The target is the twin-arginine translocation pathway signal protein from Thermodesulfobacterium.

Target sequence: MFTRRFFLKTLGLVLANPVLSFGSLLSFPERTLKIYNLHTEEKVEATYWANGEYLGEGISLLFYIFRDYRKGEVYPIDVKLFDFLFLVSQMVNPKTSICLVSGYRSPETNEFLRKATSGVASKSLHTEGKAVDFFLEDTPLEDLLKAGLNLGLGGVGYYPGRFIHLDVGRPRFWTG

Starting nanobody sequence: EVQLVESGGGLVQAGGSLRLSCVASGITLSSDILAWYRQPPGNERDWVATIIDDVTGYADSVKGRFTVSRDNAKNTLYLQMNSLEPEDTATYYCWDQEEKIWGQGTLVTVSS

Computed backbone of the complex, before any changes:
């Protein structure tokens, strides 16, 4: 069993938080995501990368838990999104599962949500399997936001008191 | 009255540098999420950079050339712009997330 690298957060002492980058992915012998889906109450612990390759079983588990739960529709998720989410989680050293708020949205679900809430875009990266809305019970949203912003691997949306959005589109920042 | 006032824009030749300032009054910036946006002529406002505490993030088009920073003693947000290109021509705005306010903007024109 491989020991996960630790990231320490200190109260203004000489120790600085380690900064991860996309290149840091190679330093992990395994990449595992622990996901709790808030809507279905399902839990998944999926090792989706090990020994230099993506693992089909882990990837399939993640596709399943990221599915459009309203339609029961599984859709391929861009594996770069899993890597982005993984790096964000490692930077904050979580003690709980990632609470998944939204993964894939079918076009039908996205249109429903767009009409029910005026803030949902008609062309959402959630409909392309390229976005995730999430939070961690043990971590302030601002810490997740800082991790996402620092990595610069895609879009980062800040929804105070609710969740963080990550996607693997062009790097960009907004608030909701 | 809460205000953000940008300054430091102007005309500069390609390859040049400018430093923009955003001075806040009526609020303290020290813990706020702060950002720079820009609006090129005839286009929509685009994100440029964000600073949260000591963490910064940048749009791909400016990464490595622009640096956002904050001076809490002066209650001022900065944008250092180096290696300017004609594509950087825009009105630059600062944004404070907690107050949900924009500054009035400062125009940057980069000539070839």
């Amino acid at each position: 069993m491989f020991t996960r690298r630790f990231f320490l957060k200190t109260l203004g002492l000489v120790l600085a938080n380690p900064v991860l980058s996309f290149g840091s992915l190679l330093s992990f012998p395994e990449r595992t995501l622990k996901i709790y889906n808030l809507h279905t109450e399902e839990k998944v612990e999926a090792t989706y990368w090990a020994n230099g390759e993506y693992l089909g079983e882990g990837i399939s588990l993640l596709f399943y838990i990221f599915r459009d739960y309203r339609k029961g529709e599984v859709y391929p998720i861009d594996v770069k999104l899993f890597d982005f989410l993984f790096l964000v989680s490692q930077m904050v050293n979580p003690k709980t599962s990632i609470c998944l708020v939204s993964g894939y949205r079918s076009p039908e679900t996205n249109e429903f949500l767009r009409k029910a809430t005026s803030g949902v875009a008609s062309k959402s990266l959630h409909t392309e399997g390229k976005a995730v809305d999430f939070f961690l019970e043990d971590t302030p949203l601002e810490d997740l936001l800082k991790a996402g912003l620092n990595l610069g691997l895609g879009g980062v949306g800040y929804y105070p008191g609710r969740f963080i959005h990550l996607d693997v589109g062009r790097p960009r920042f907004w608030t909701g | 009255e809460v205000q953000l006032v940008e300054s430091g824009g102007g005309l500069v030749q390609a390859g040049g540098s400018l430093r923009l300032s955003c001075v806040a009054s009526g609020i303290t910036l020290s813990s706020d999420i702060l950002a720079w946006y820009r609006q090129p002529p005839g286009n929509e406002r685009d994100w440029v950079a964000t600073i949260i505490d000591d963490v910064t993030g940048y749009a791909d088009s400016v990464k490595g050339r622009f640096t956002v920073s904050r001076d809490n003693a002066k209650n001022t947000l900065y944008l250092q712009m180096n290696s300017l290109e004609p594509e950087d021509t825009a009105t630059y705005y600062c944004w404070d997330q907690e107050e949900k306010i924009w500054g009035q903007g400062t125009l940057v024109t980069v000539s070839s």

All structures and outcomes here come from computed predictions rather than measurements.

In terms of predicted binding, Q97T with E98K is an improvement over the starting design. In the binder's CDR3, Q97 lies against target T175 and hydrogen-bonds to it. The shorter, branched T97 gives up that bond but touches both T175 and target Y158. Binder position 98 makes no lasting contact before or after. The added packing may help, although the effects of the two mutations cannot be separated. This variant becomes the baseline, the design on which further mutations are made.

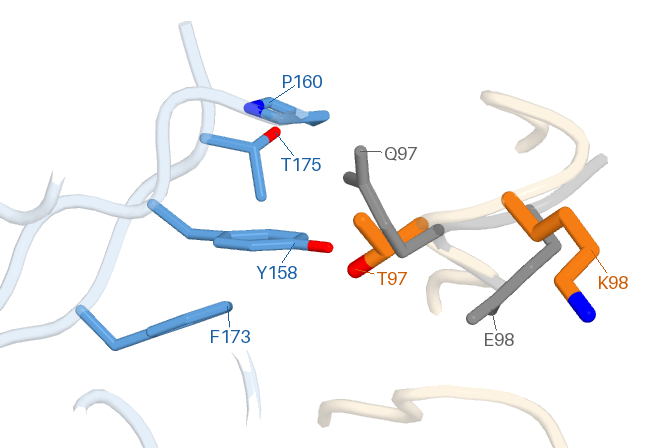
Q97T and E98K near target Y158 and T175, with old side chains in gray, new ones in orange and target residues in blue. Throughout, dashed lines are the polar contacts of just the one model drawn; the text goes by what most predictions agree on, which may be fewer bonds.

A59M, in CDR2, leaves predicted binding about where it was. Binder A59 only grazes target P171, and the longer methionine finds no stable partner, which suggests that this position contributes little to the interface. The baseline keeps A59.

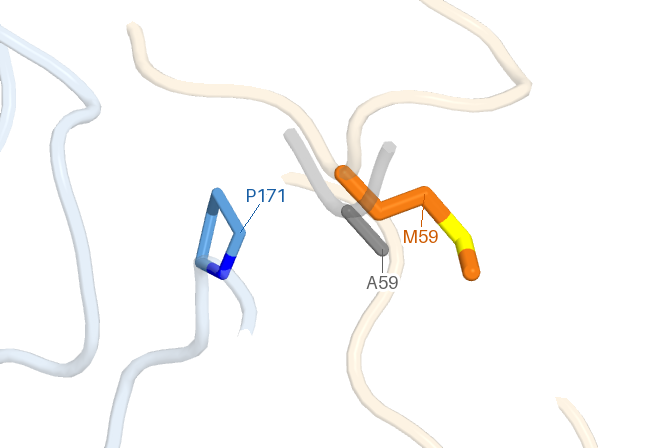
A59M beside target P171.

The variant carrying I33N and G57L behaves in the model as a severely compromised binder. In CDR1, I33 rests on the target's aromatic Y158 and F173, whereas the polar N33 meets target E142 and hydrogen-bonds to D143. In CDR2, G57 just brushes target L149, but L57 takes over Y158 and F173 as the nanobody adopts a different pose. Lost hydrophobic packing at 33, added bulk at 57, or both could drive this shift. Neither mutation is kept.

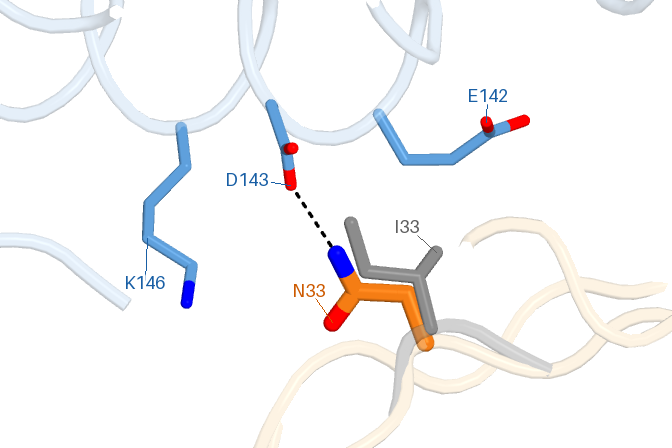
I33N near target E142, D143 and K146, with the old binder overlaid on the new pose.

Given T97E, the variant is expected to surpass the baseline in binding the target. Like the threonine, binder E97 sits against target Y158 and T175, both in strands. No new salt bridge or hydrogen bond appears, so the contacts do not explain the gain. E97 enters the baseline.

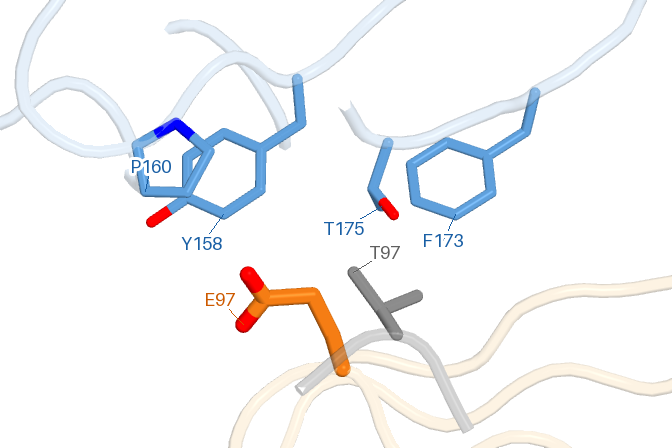
T97E with target Y158, P160, F173 and T175.

With V55F, predicted binding weakens. V55, in CDR2, lies on K146 and N150 of a target helix, and the larger ring also reaches L149. Binder I33 gains a contact with target E142, but binder W47, I52 and D53 lose their packing on target P171, L149 and K146, respectively. In this setting, fitting the ring seems to cost more than it returns. The baseline is unchanged.

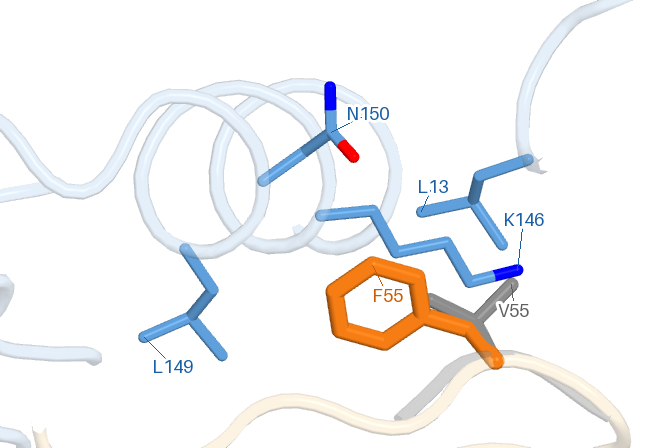
V55F near target K146, L149 and N150, with the old binder overlaid on the new pose.

For modelled binding, E97N is a setback from the baseline. Binder E97 is seated on target Y158 and T175, while the shorter, neutral asparagine hardly reaches either. Looser packing is a plausible cause, though length alone is not, since the short threonine touches both. E97 stays.

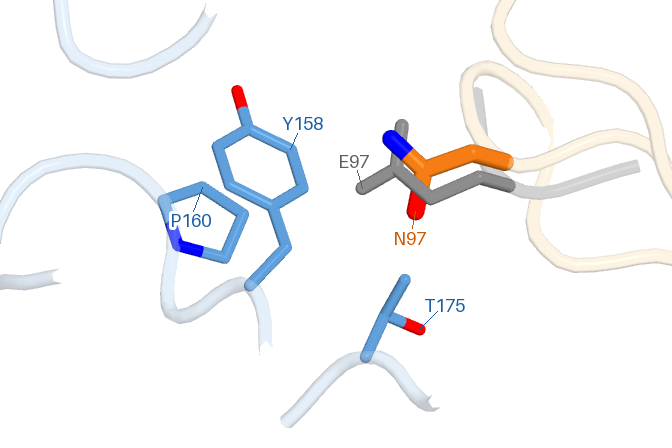
E97N with target Y158, P160 and T175.

When V55F is paired with G57A, predicted binding goes up. Binder F55 again covers target K146, L149 and N150, with the same gain at binder I33 and the same losses at W47, I52 and D53. Now, however, the methyl group of A57 presses on target L149, which glycine scarcely reached, and binder W95 gains a hydrogen bond to target T175. Because V55F alone loses against the same baseline, G57A accounts for the reversal, perhaps by filling a small gap beside the helix. Its effect without F55 is untested. Both mutations join the baseline.

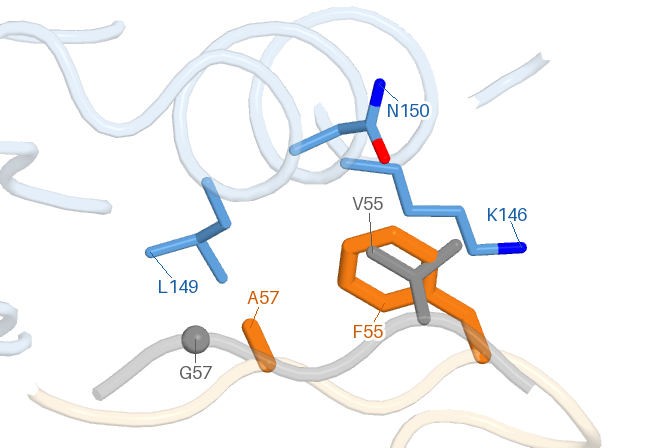
V55F and G57A with target K146, L149 and N150.

The I33D and F55V variant is modelled as a much poorer binder. In the baseline, I33 contacts target E142 and Y158, and F55 spans the target helix. The variant cannot be placed reliably, so its contacts are unknown. An aspartate near E142 could be repelled, and valine offers the helix less surface than phenylalanine. Both mutations are discarded.

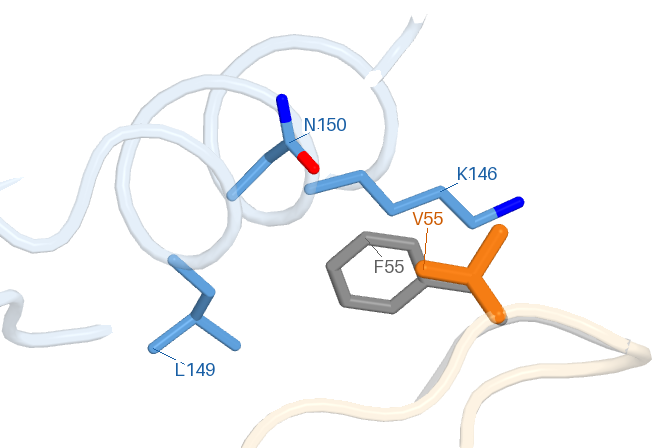
F55V near target K146, L149 and N150, with the variant overlaid on the earlier pose.

Given F55L and A57G, the variant is expected to fall far short of the baseline. This step removes the binder's ring from target K146, L149 and N150, along with the methyl group on L149, and no dependable pose emerges. Leucine is still hydrophobic, but apparently that is not enough with glycine at 57. The baseline retains F55 and A57.

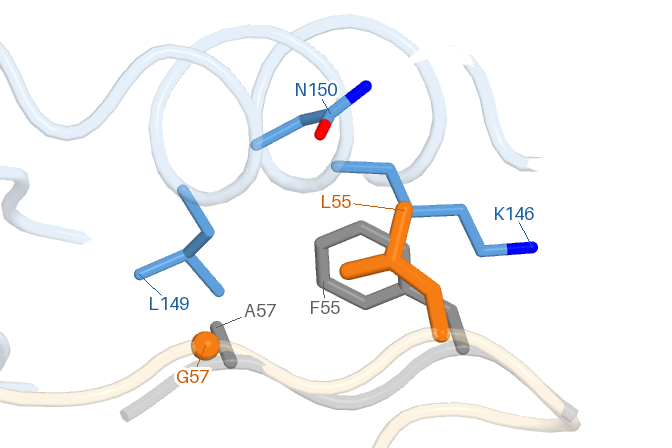
F55L and A57G with target K146, L149 and N150.

With D53Y and F55H, computed binding weakens sharply. Binder D53 only skims target K146 in the baseline, while F55 lies across that residue and its neighbors. The model settles on no clear arrangement for the variant. Histidine's smaller, more polar ring may suit target L149 poorly, or tyrosine may crowd CDR2 against the helix. Neither is carried forward.

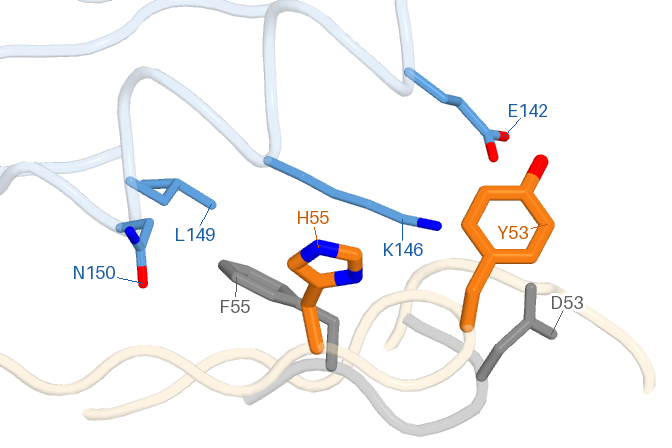
D53Y and F55H near target E142, K146, L149 and N150, with the variant overlaid on the earlier pose.

In terms of predicted binding, E97R with K100R is a large loss relative to the baseline. In CDR3, E97 rests on target Y158 and T175, and K100 lightly touches target P160 and G176. The variant's pose is too uncertain to assign contacts. Reversing the charge and adding bulk at 97 seems more disruptive than exchanging two basic residues at 100, but this step isolates neither. The baseline stands.

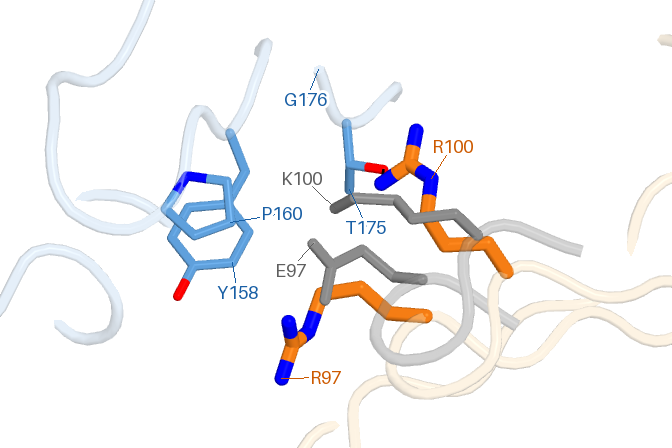
E97R and K100R with target Y158, P160, T175 and G176.

After F55Q, predicted binding drops steeply. Binder Q55 touches target K146 and hydrogen-bonds to its backbone, but leaves L149 and N150. Elsewhere, binder W47 and D60 gain contact with target P171, and binder D53 forms a salt bridge with K146, while the bond from binder W95 to target T175 disappears. The new interactions apparently cannot replace the ring's broad coverage of the helix and the fit that accompanies it. F55 is retained.

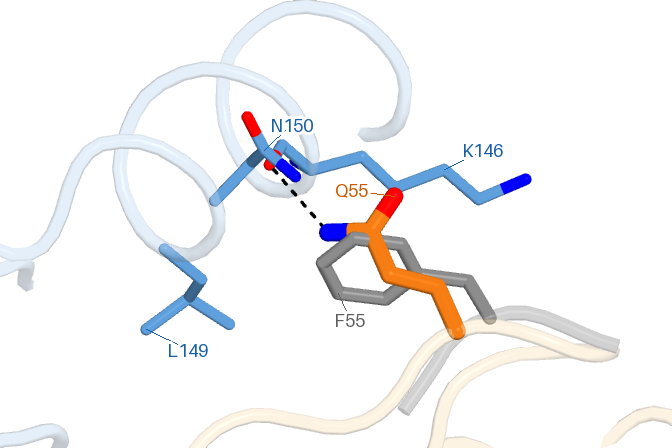
F55Q with target K146, L149 and N150.

The variant with T50R and I52A behaves in the prediction as a greatly impaired binder. In the baseline's CDR2, T50 nestles against target L149 and F173, and I52 against target L145 and K146. No trustworthy pose is found after the change. Arginine probably brings too much bulk and charge to a hydrophobic site, while alanine would remove packing from the helix. Both are dropped.

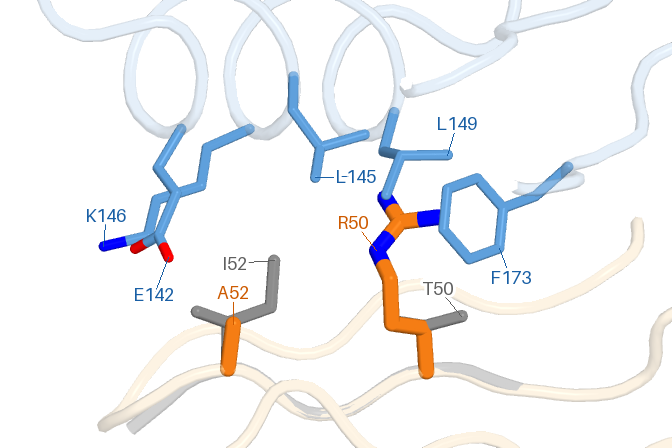
T50R and I52A near target L145, K146, L149 and F173, with the variant overlaid on the earlier pose.

Given I52V and D53F, the variant is expected to bind far less well than the baseline. Binder V52 keeps the contacts with target L145 and K146. F53 lies against target E142 and K146, where aspartate only grazed the lysine, and binder I33 loses its contact with E142. The ring may displace I33, but the contacts do not readily explain so large a decline. Neither mutation is adopted.

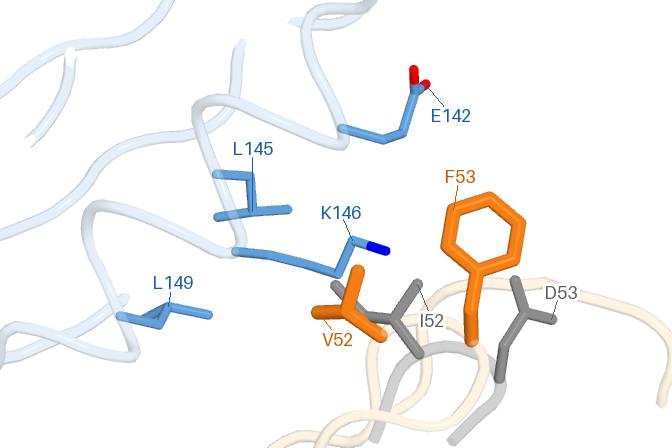
I52V and D53F with target E142, L145, K146 and L149.

With I33V and F55L, modelled binding weakens greatly. Binder V33 touches target F173 instead of E142 and Y158, and L55 holds target K146 and N150 but misses L149. Binder W47 regains target P171, and binder D53 forms a salt bridge with K146. As with F55Q, these contacts from the starting design return without making up the loss. Smaller hydrophobic side chains seem inadequate at one or both sites, and the baseline is kept.

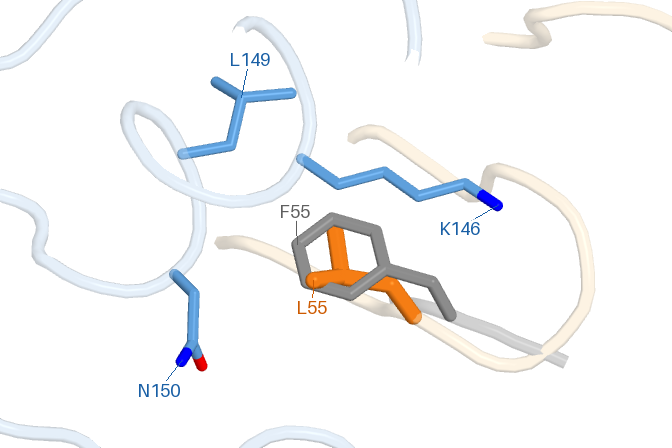
F55L with target K146, L149 and N150.

The best design overall carries V55F, G57A, Q97E and E98K. It is predicted to bind far better than the starting nanobody, and its interface is modelled with confidence.

Final sequence: EVQLVESGGGLVQAGGSLRLSCVASGITLSSDILAWYRQPPGNERDWVATIIDDFTAYADSVKGRFTVSRDNAKNTLYLQMNSLEPEDTATYYCWDEKEKIWGQGTLVTVSS

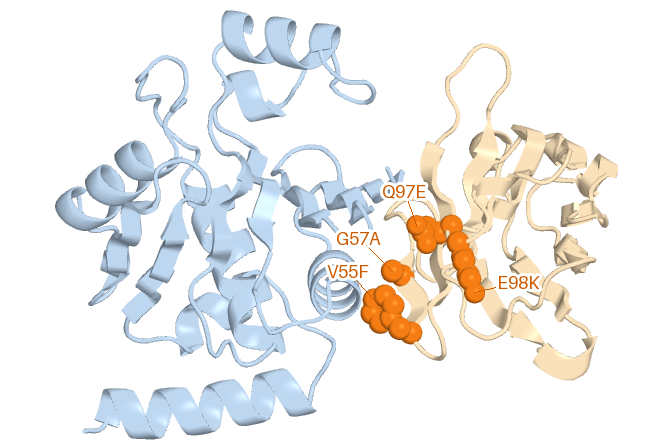
The final complex, with the target in pale blue, the binder in pale orange and side chains that differ from the start as orange spheres.

The predictions favor a binder that packs closely on the target helix from E142 to N150 and on the strand residues Y158, F173 and T175. Against the helix, they prefer the binder's aromatic F55 together with the small A57, supported by the compact T50 and hydrophobic I52. Isoleucine at 33 links target E142 and Y158, and glutamate is the best residue tried at 97, facing Y158 and T175.

Several unmutated binder residues complete the modelled interface. W47 covers target L149, R172 and F173, Y37 hydrogen-bonds to the F173 backbone, W95 hydrogen-bonds to T175, and D46 forms a salt bridge with target R170.

The predictions disfavor F55 alongside glycine at 57, glutamine at 55 and asparagine at 97. On the less direct evidence of paired mutations, they also disfavor polar or smaller residues at 33, arginine at 50 or 97, a trimmed side chain at 52, aromatics at 53 and leucine at 57.